# Editing a minibinder against precorrin-2 C(20)-methyltransferase

A surface rich in alanine poses a chemical problem: its methyl groups offer little to grip and little room for ill-fitting side chains. The site studied here, on precorrin-2 C(20)-methyltransferase, combines an alanine-rich helix with neighbouring strand and loop residues, among them aromatics, prolines and a few charged groups. All structures and outcomes below were computed by a predictive model, and none was measured.

Target sequence: MSGVGVGRLIGVGTGPGDPELLTVKAVKALGQADVLAYFAKAGRSGNGRAVVEGLLKPDLVELPLYYPVTTEIDKDDGAYKTQITDFYNASAEAVAAHLAAGRTVAVLSEGDPLFYGSYMHLHVRLANRFPVEVIPGITAMSGCWSLAGLPLVQGDDVLSVLPGTMAEAELGRRLADTEAAVIMKVGRNLPKIRRALAASGRLDQAVYVERGTMKNAAMTALAEKADDEAPYFSLVLVPGWKDRP

Starting minibinder, 67 residues: QKEKVETFFESSKRALKAYSKILPPEDFKKFKESYLKSIRSFVSEFEGMDEDFEAFLKEINSKFDNR

Predicted starting complex, target first:
Amino acid sequence: MSGVGVGRLIGVGTGPGDPELLTVKAVKALGQADVLAYFAKAGRSGNGRAVVEGLLKPDLVELPLYYPVTTEIDKDDGAYKTQITDFYNASAEAVAAHLAAGRTVAVLSEGDPLFYGSYMHLHVRLANRFPVEVIPGITAMSGCWSLAGLPLVQGDDVLSVLPGTMAEAELGRRLADTEAAVIMKVGRNLPKIRRALAASGRLDQAVYVERGTMKNAAMTALAEKADDEAPYFSLVLVPGWKDRP
Amino acid sequence: QKEKVETFFESSKRALKAYSKILPPEDFKKFKESYLKSIRSFVSEFEGMDEDFEAFLKEINSKFDNR
Repeated sequence: MSGVGVGRLIGVGTGPGDPELLTVKAVKALGQADVLAYFAKAGRSGNGRAVVEGLLKPDLVELPLYYPVTTEIDKDDGAYKTQITDFYNASAEAVAAHLAAGRTVAVLSEGDPLFYGSYMHLHVRLANRFPVEVIPGITAMSGCWSLAGLPLVQGDDVLSVLPGTMAEAELGRRLADTEAAVIMKVGRNLPKIRRALAASGRLDQAVYVERGTMKNAAMTALAEKADDEAPYFSLVLVPGWKDRP
Repeated sequence: QKEKVETFFESSKRALKAYSKILPPEDFKKFKESYLKSIRSFVSEFEGMDEDFEAFLKEINSKFDNR
């Protein structure tokens, strides 16, 4: 039971980039919020914030939750893991102060709030303390396969969502054992991803998509992509649908 | 209520302290500015609390500017 006088936490999925792909429920939640929170690097407004910019009421209070800069910390796991844990704890307490004061806090999440997003770290810290609602969003992969016009799965097909940061051999094994796949976190991993796709016999099926539903979205057969350049908003799609009548 | 505002101030001090330990000074300054603005927005919903907010602001600036 929600406590009288405490606020609500709303995790708001902003979808894959196109403001027209916001849900009606997301738009309504933005109108109800007292505080808009979002994760960002210092000096940046964040991609989720950009999606909703035209919908923000003039008096909405913004609370950017800035990631710590880690360039002076060794990426070995101990010190970095402590710093990021402390960041999520501090972020949760900053939001909790508003919630305890009775304010509604909407937290923006690119794509869907519970799918590979920093909102999840607030969710797990706050959901047992305050009323929470999660508003789903269209994932980046759905935006990408929609742009490509590419059916991926049907019937009992398995769809695997695989991070491109995975070791090459494991990526190849997973690709051989699935009807369809979406490979995320492409970036500088593209050469490794090509090798894994080739080793599993899937390279000729793979479609590269960048910037999904954004203004400069582009797609091409991965086998025909001449370079290894991939921006952060890139995915590789591997359909299982190819022999469907 | 004045108690509600005072409770919010205490919770906010804890959040600011936590962030001061994890962010570089330039980034903490930006966070502090945004967070204090959110606190002022909350306090503005209550009559007669402007002086209380100014006292809180002096305390915060003293605590984090006198490193």

The binder met the site with two helices and their connecting loop. Each variant was made from, and compared with, the best design so far, termed the reference.

## Y35V

Binder Y35, in helix 2, lay against target L63 and A94 and hydrogen-bonded to the A94 backbone. Its replacement by valine underperformed severely in silico, leaving no reliable binding arrangement. Valine lacks both the reach and the hydroxyl of tyrosine, and either loss may have mattered.

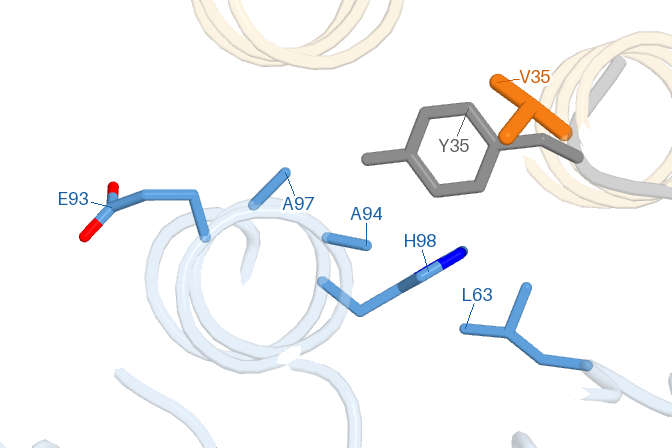
Y35V laid onto the reference pose near target L63 and A94, with the old side chain gray, the new one orange and target residues blue. The close-ups each come from a single predicted structure, whose polar contacts are dashed; the description keeps to bonds found in a majority of the models.

## S12L

In helix 1, binder S12 only grazed target A97. Leucine here was predicted to be very harmful. The model could not place the variant with confidence, perhaps because the position had no room for bulk.

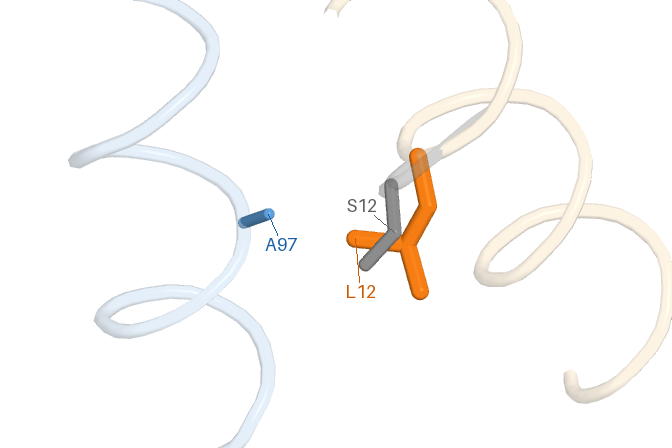
S12L beside target A97.

## K30M

Binder K30, in helix 2, rested on target Y66. The methionine variant came out behind in the prediction, although it kept Y66 and also reached target A42. The contacts did not explain the setback.

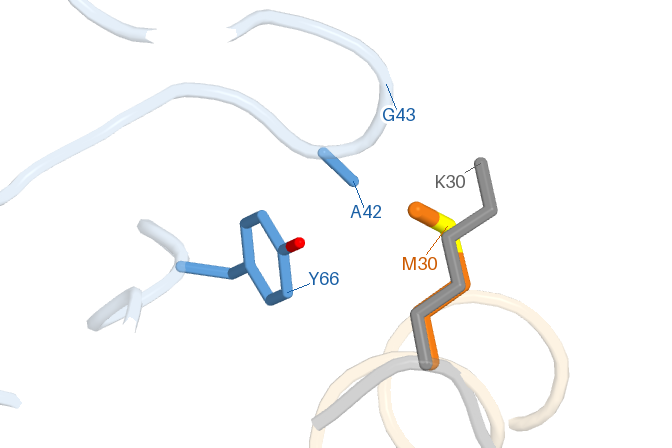
K30M with target A42, G43 and Y66.

## L23I

The binder's loop residue L23 contacted target Y66 and P68. Isoleucine underperformed by a wide margin, and the position of the binder became uncertain. Since the two residues are isomers, shape was the likely cause: branching nearer the backbone may have disturbed the loop.

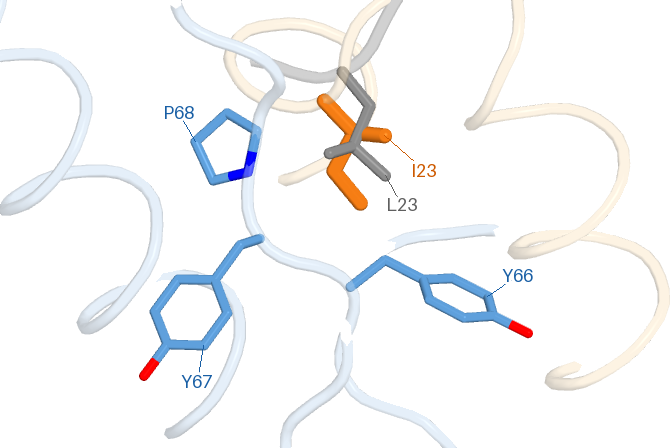
L23I laid onto the reference pose by target Y66, Y67 and P68.

## K30R

Arginine was next tried in place of binder K30, the partner of target Y66. It came out far behind, with no dependable predicted complex. Neither methionine's flexible chain nor arginine's charge sufficed, suggesting that lysine's combination of slenderness and charge mattered.

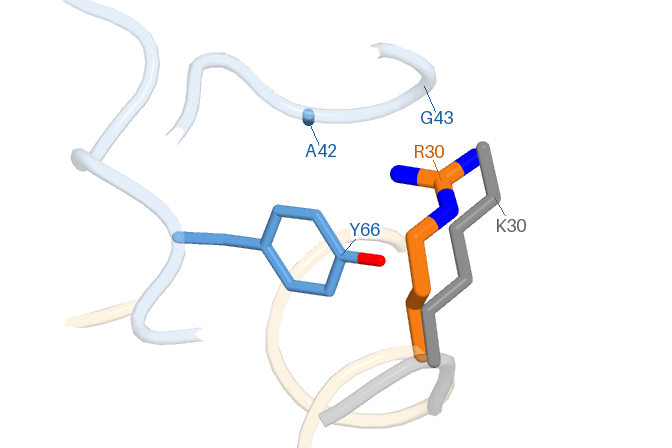
K30R near target A42, G43 and Y66.

## Y19M

Binder Y19, in helix 1, covered target F87, A90 and S91 and hydrogen-bonded to S91. Methionine outperformed it in silico, and the variant became the reference. M19 retained all three packing partners without the hydrogen bond, while binder K4 gained a hydrogen bond to the backbone of target A101. A flexible nonpolar chain may have fitted this patch more comfortably than a ring.

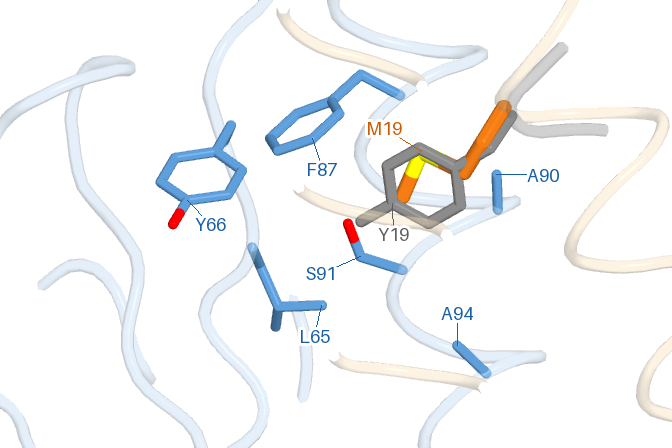
Y19M among target Y66, F87, A90 and S91.

## M19N+S41G

This variant altered binder M19, which lay on target F87, A90 and S91, and binder S41 in helix 2, which touched target V61 and hydrogen-bonded to R103. The pair was predicted to be strongly harmful. The binder adopted a different pose, with N19 hydrogen-bonded to target H98 and the E62 backbone, and G41 just brushing target V69. Lost packing or a glycine-weakened helix could have been responsible, but the edits were not separated.

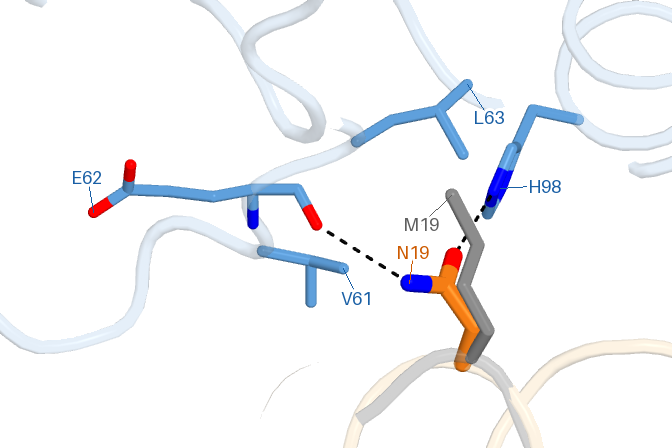
M19N near target V61, E62, L63 and H98, with the old binder laid onto the new pose.

## R14I

Binder R14, in helix 1, had no persistent contact with the target. The isoleucine variant fell far behind in the prediction. I14 had no lasting contact either, so the interface offered no explanation; an effect on the binder's own helix was possible.

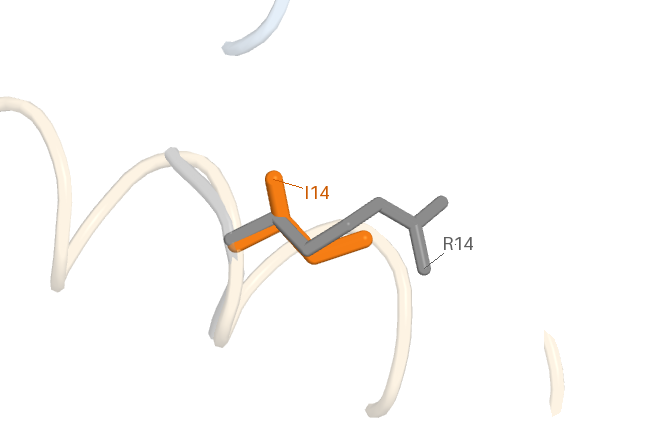
R14I, with no target residue close enough to be drawn.

## M19H

Histidine replaced binder M19 over target F87, A90 and S91, and underperformed greatly in silico. H19 kept only A90. Binder L23 shifted from target P68 to Y66, and binder S38 lost a backbone hydrogen bond to target R103. A short polar ring probably could not cover the patch as methionine or tyrosine had.

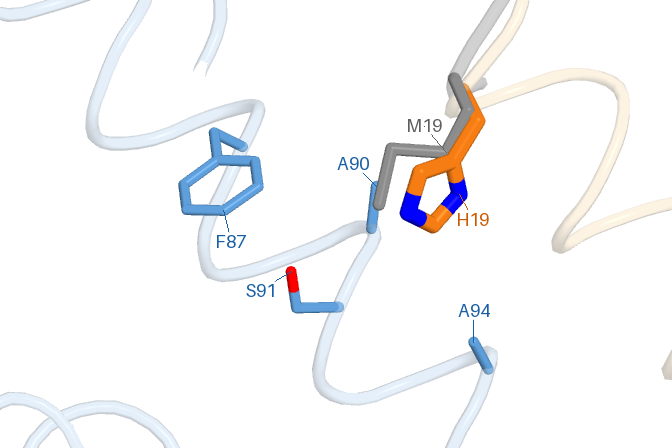
M19H with target F87, A90, S91 and A94.

## L23I+F42L

In the reference, binder L23 touched target P68, and binder F42, in helix 2, leaned on target A101 and R103. Editing both was predicted to be very harmful, and no trustworthy pose emerged. L23I had already done comparable damage alone, so the effect of F42L remained unknown.

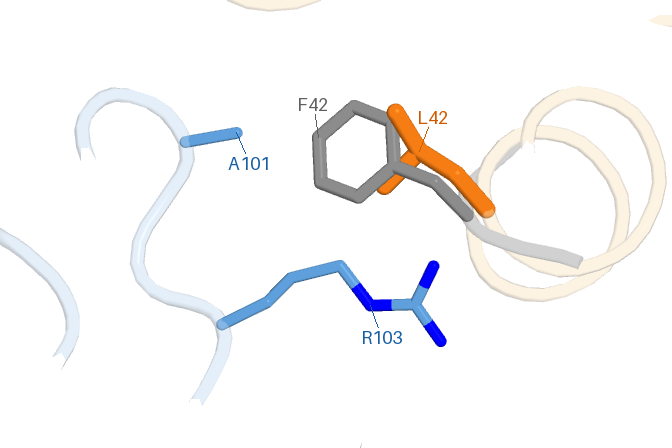
F42L laid onto the reference pose beside target A101 and R103.

## I22Q

At the end of helix 1, binder I22 contacted target P68, D86 and F87. Glutamine was predicted to be harmless, performing about level with the reference, which was retained. Q22 kept D86 and F87 but lost P68, suggesting an edge position tolerant of a polar group.

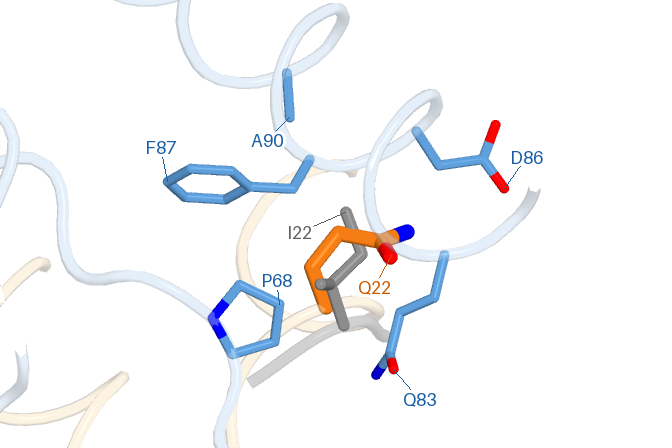
I22Q with target P68, D86 and F87.

## F8M+I22V

Both edits lay in helix 1, where binder F8 covered target A97, H98 and A101, and binder I22 met target P68, D86 and F87. The variant came out ahead in the prediction and became the reference. M8 gave up A101 and V22 gave up P68, but binder A15, L23 and F31 gained contacts with target E93, F87 and A94, respectively. Smaller side chains may have let the binder settle closer, although neither edit could be credited alone.

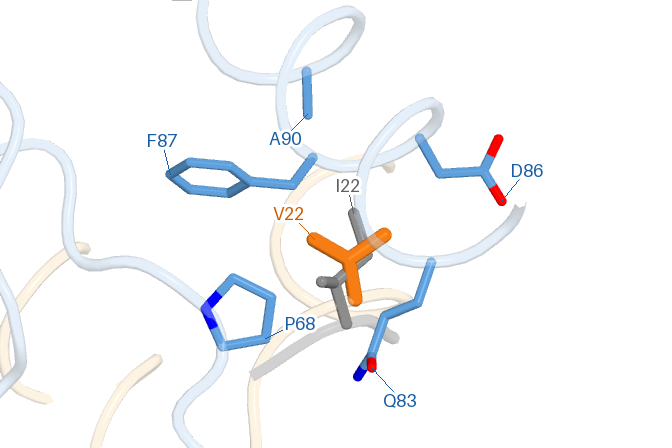
I22V with target P68, D86 and F87.

## F42E

Binder F42, packed against target A101 and R103, was changed to glutamate. The variant underperformed badly in silico and could not be positioned reliably. Any attraction to R103 apparently failed to compensate for the lost ring, and nearby target D34 may have repelled the carboxylate.

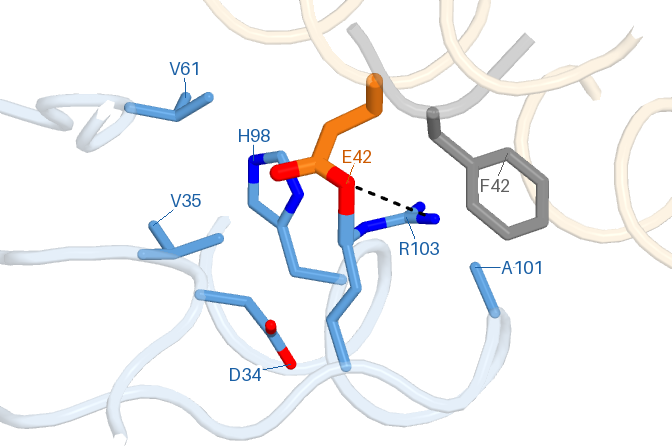
F42E near target D34, A101 and R103.

## S12I+E45W

Binder S12 lightly touched target A97, and binder E45, in helix 2, now only skimmed target R103. Enlarging both put the variant far behind, without a credible predicted pose. This agreed with the crowding inferred from S12L, though the tryptophan could also have contributed.

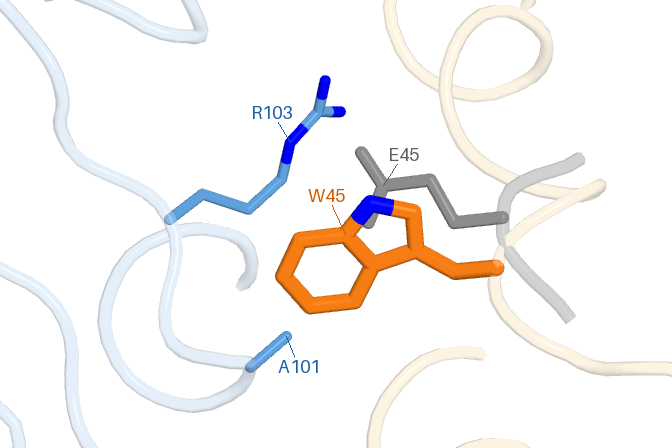
E45W laid onto the reference pose near target A101 and R103.

## Y35V in the edited background

Binder Y35 still packed against target L63 and A94 and hydrogen-bonded to the A94 backbone. Valine was again predicted to be severely harmful, leaving the binding mode unresolved. The helix 1 edits had apparently not eased the dependence on this tyrosine.

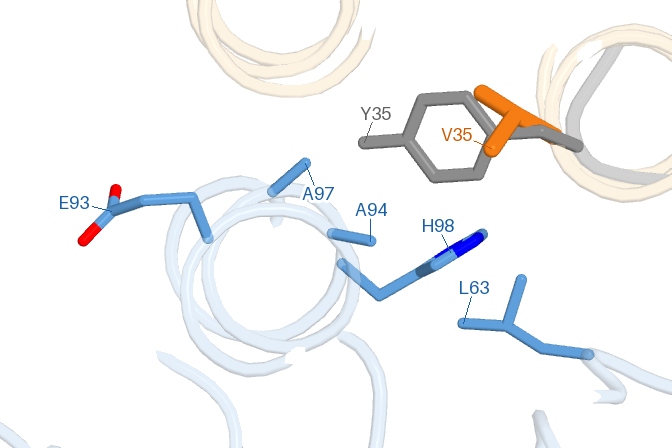
Y35V with target L63, A94 and H98.

## D27V

Binder D27, early in helix 2, made only glancing contact with target A42, Y67 and V69. Valine was predicted to be helpful and was carried forward. V27 packed against target A42 and Y66, and binder P24 gained contact with target P68. A compact hydrophobe probably suited these largely nonpolar neighbours better than a carboxylate, which is costly to strip of water.

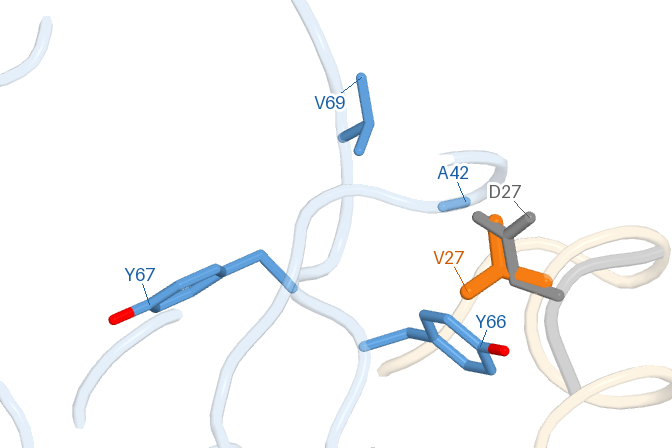
D27V among target A42, Y66, Y67 and V69.

## What the predictions favor at this site

The best design carried F8M+Y19M+I22V+D27V. It far outperformed the starting binder in silico, and its interface was predicted with confidence.

Final sequence: QKEKVETMFESSKRALKAMSKVLPPEVFKKFKESYLKSIRSFVSEFEGMDEDFEAFLKEINSKFDNR

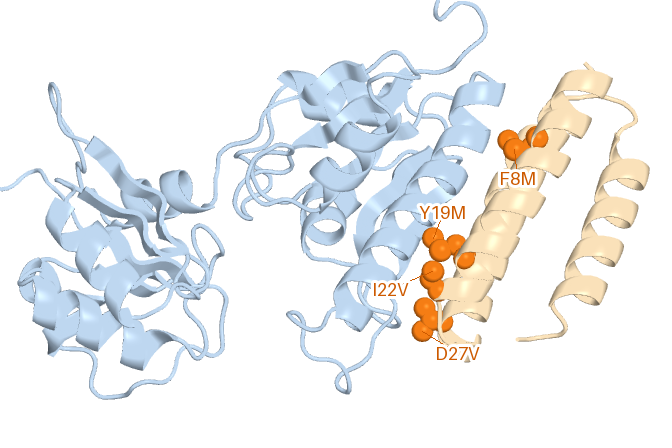
The final complex, with the target pale blue, the binder pale orange and side chains that differ from the start as orange spheres.

Along the target helix, the predictions favored modest, mostly nonpolar binder side chains: methionine at 19 against target F87, A90 and S91, and the jointly introduced M8 and V22, against target A97 and H98 and target D86 and F87, respectively. Around target A42, Y66 and P68, they favored binder leucine at 23, valine at 27 and lysine at 30.

In helix 2, the models supported keeping two binder aromatics: Y35, which spanned target L63 and A94 and hydrogen-bonded to the backbone, and F42, against target A101 and R103. Binder S38 and S41 supplied hydrogen bonds to target H98 and R103, but were never tested individually. Binder E45 ended near the like-charged target D34, a possible liability.

The predictions argued against bulk at binder position 12, histidine at 19, isoleucine at 14 or 23, methionine or arginine at 30, valine at 35 and glutamate at 42. Overall, they favored close-fitting nonpolar contacts, with the helix 2 aromatics left intact.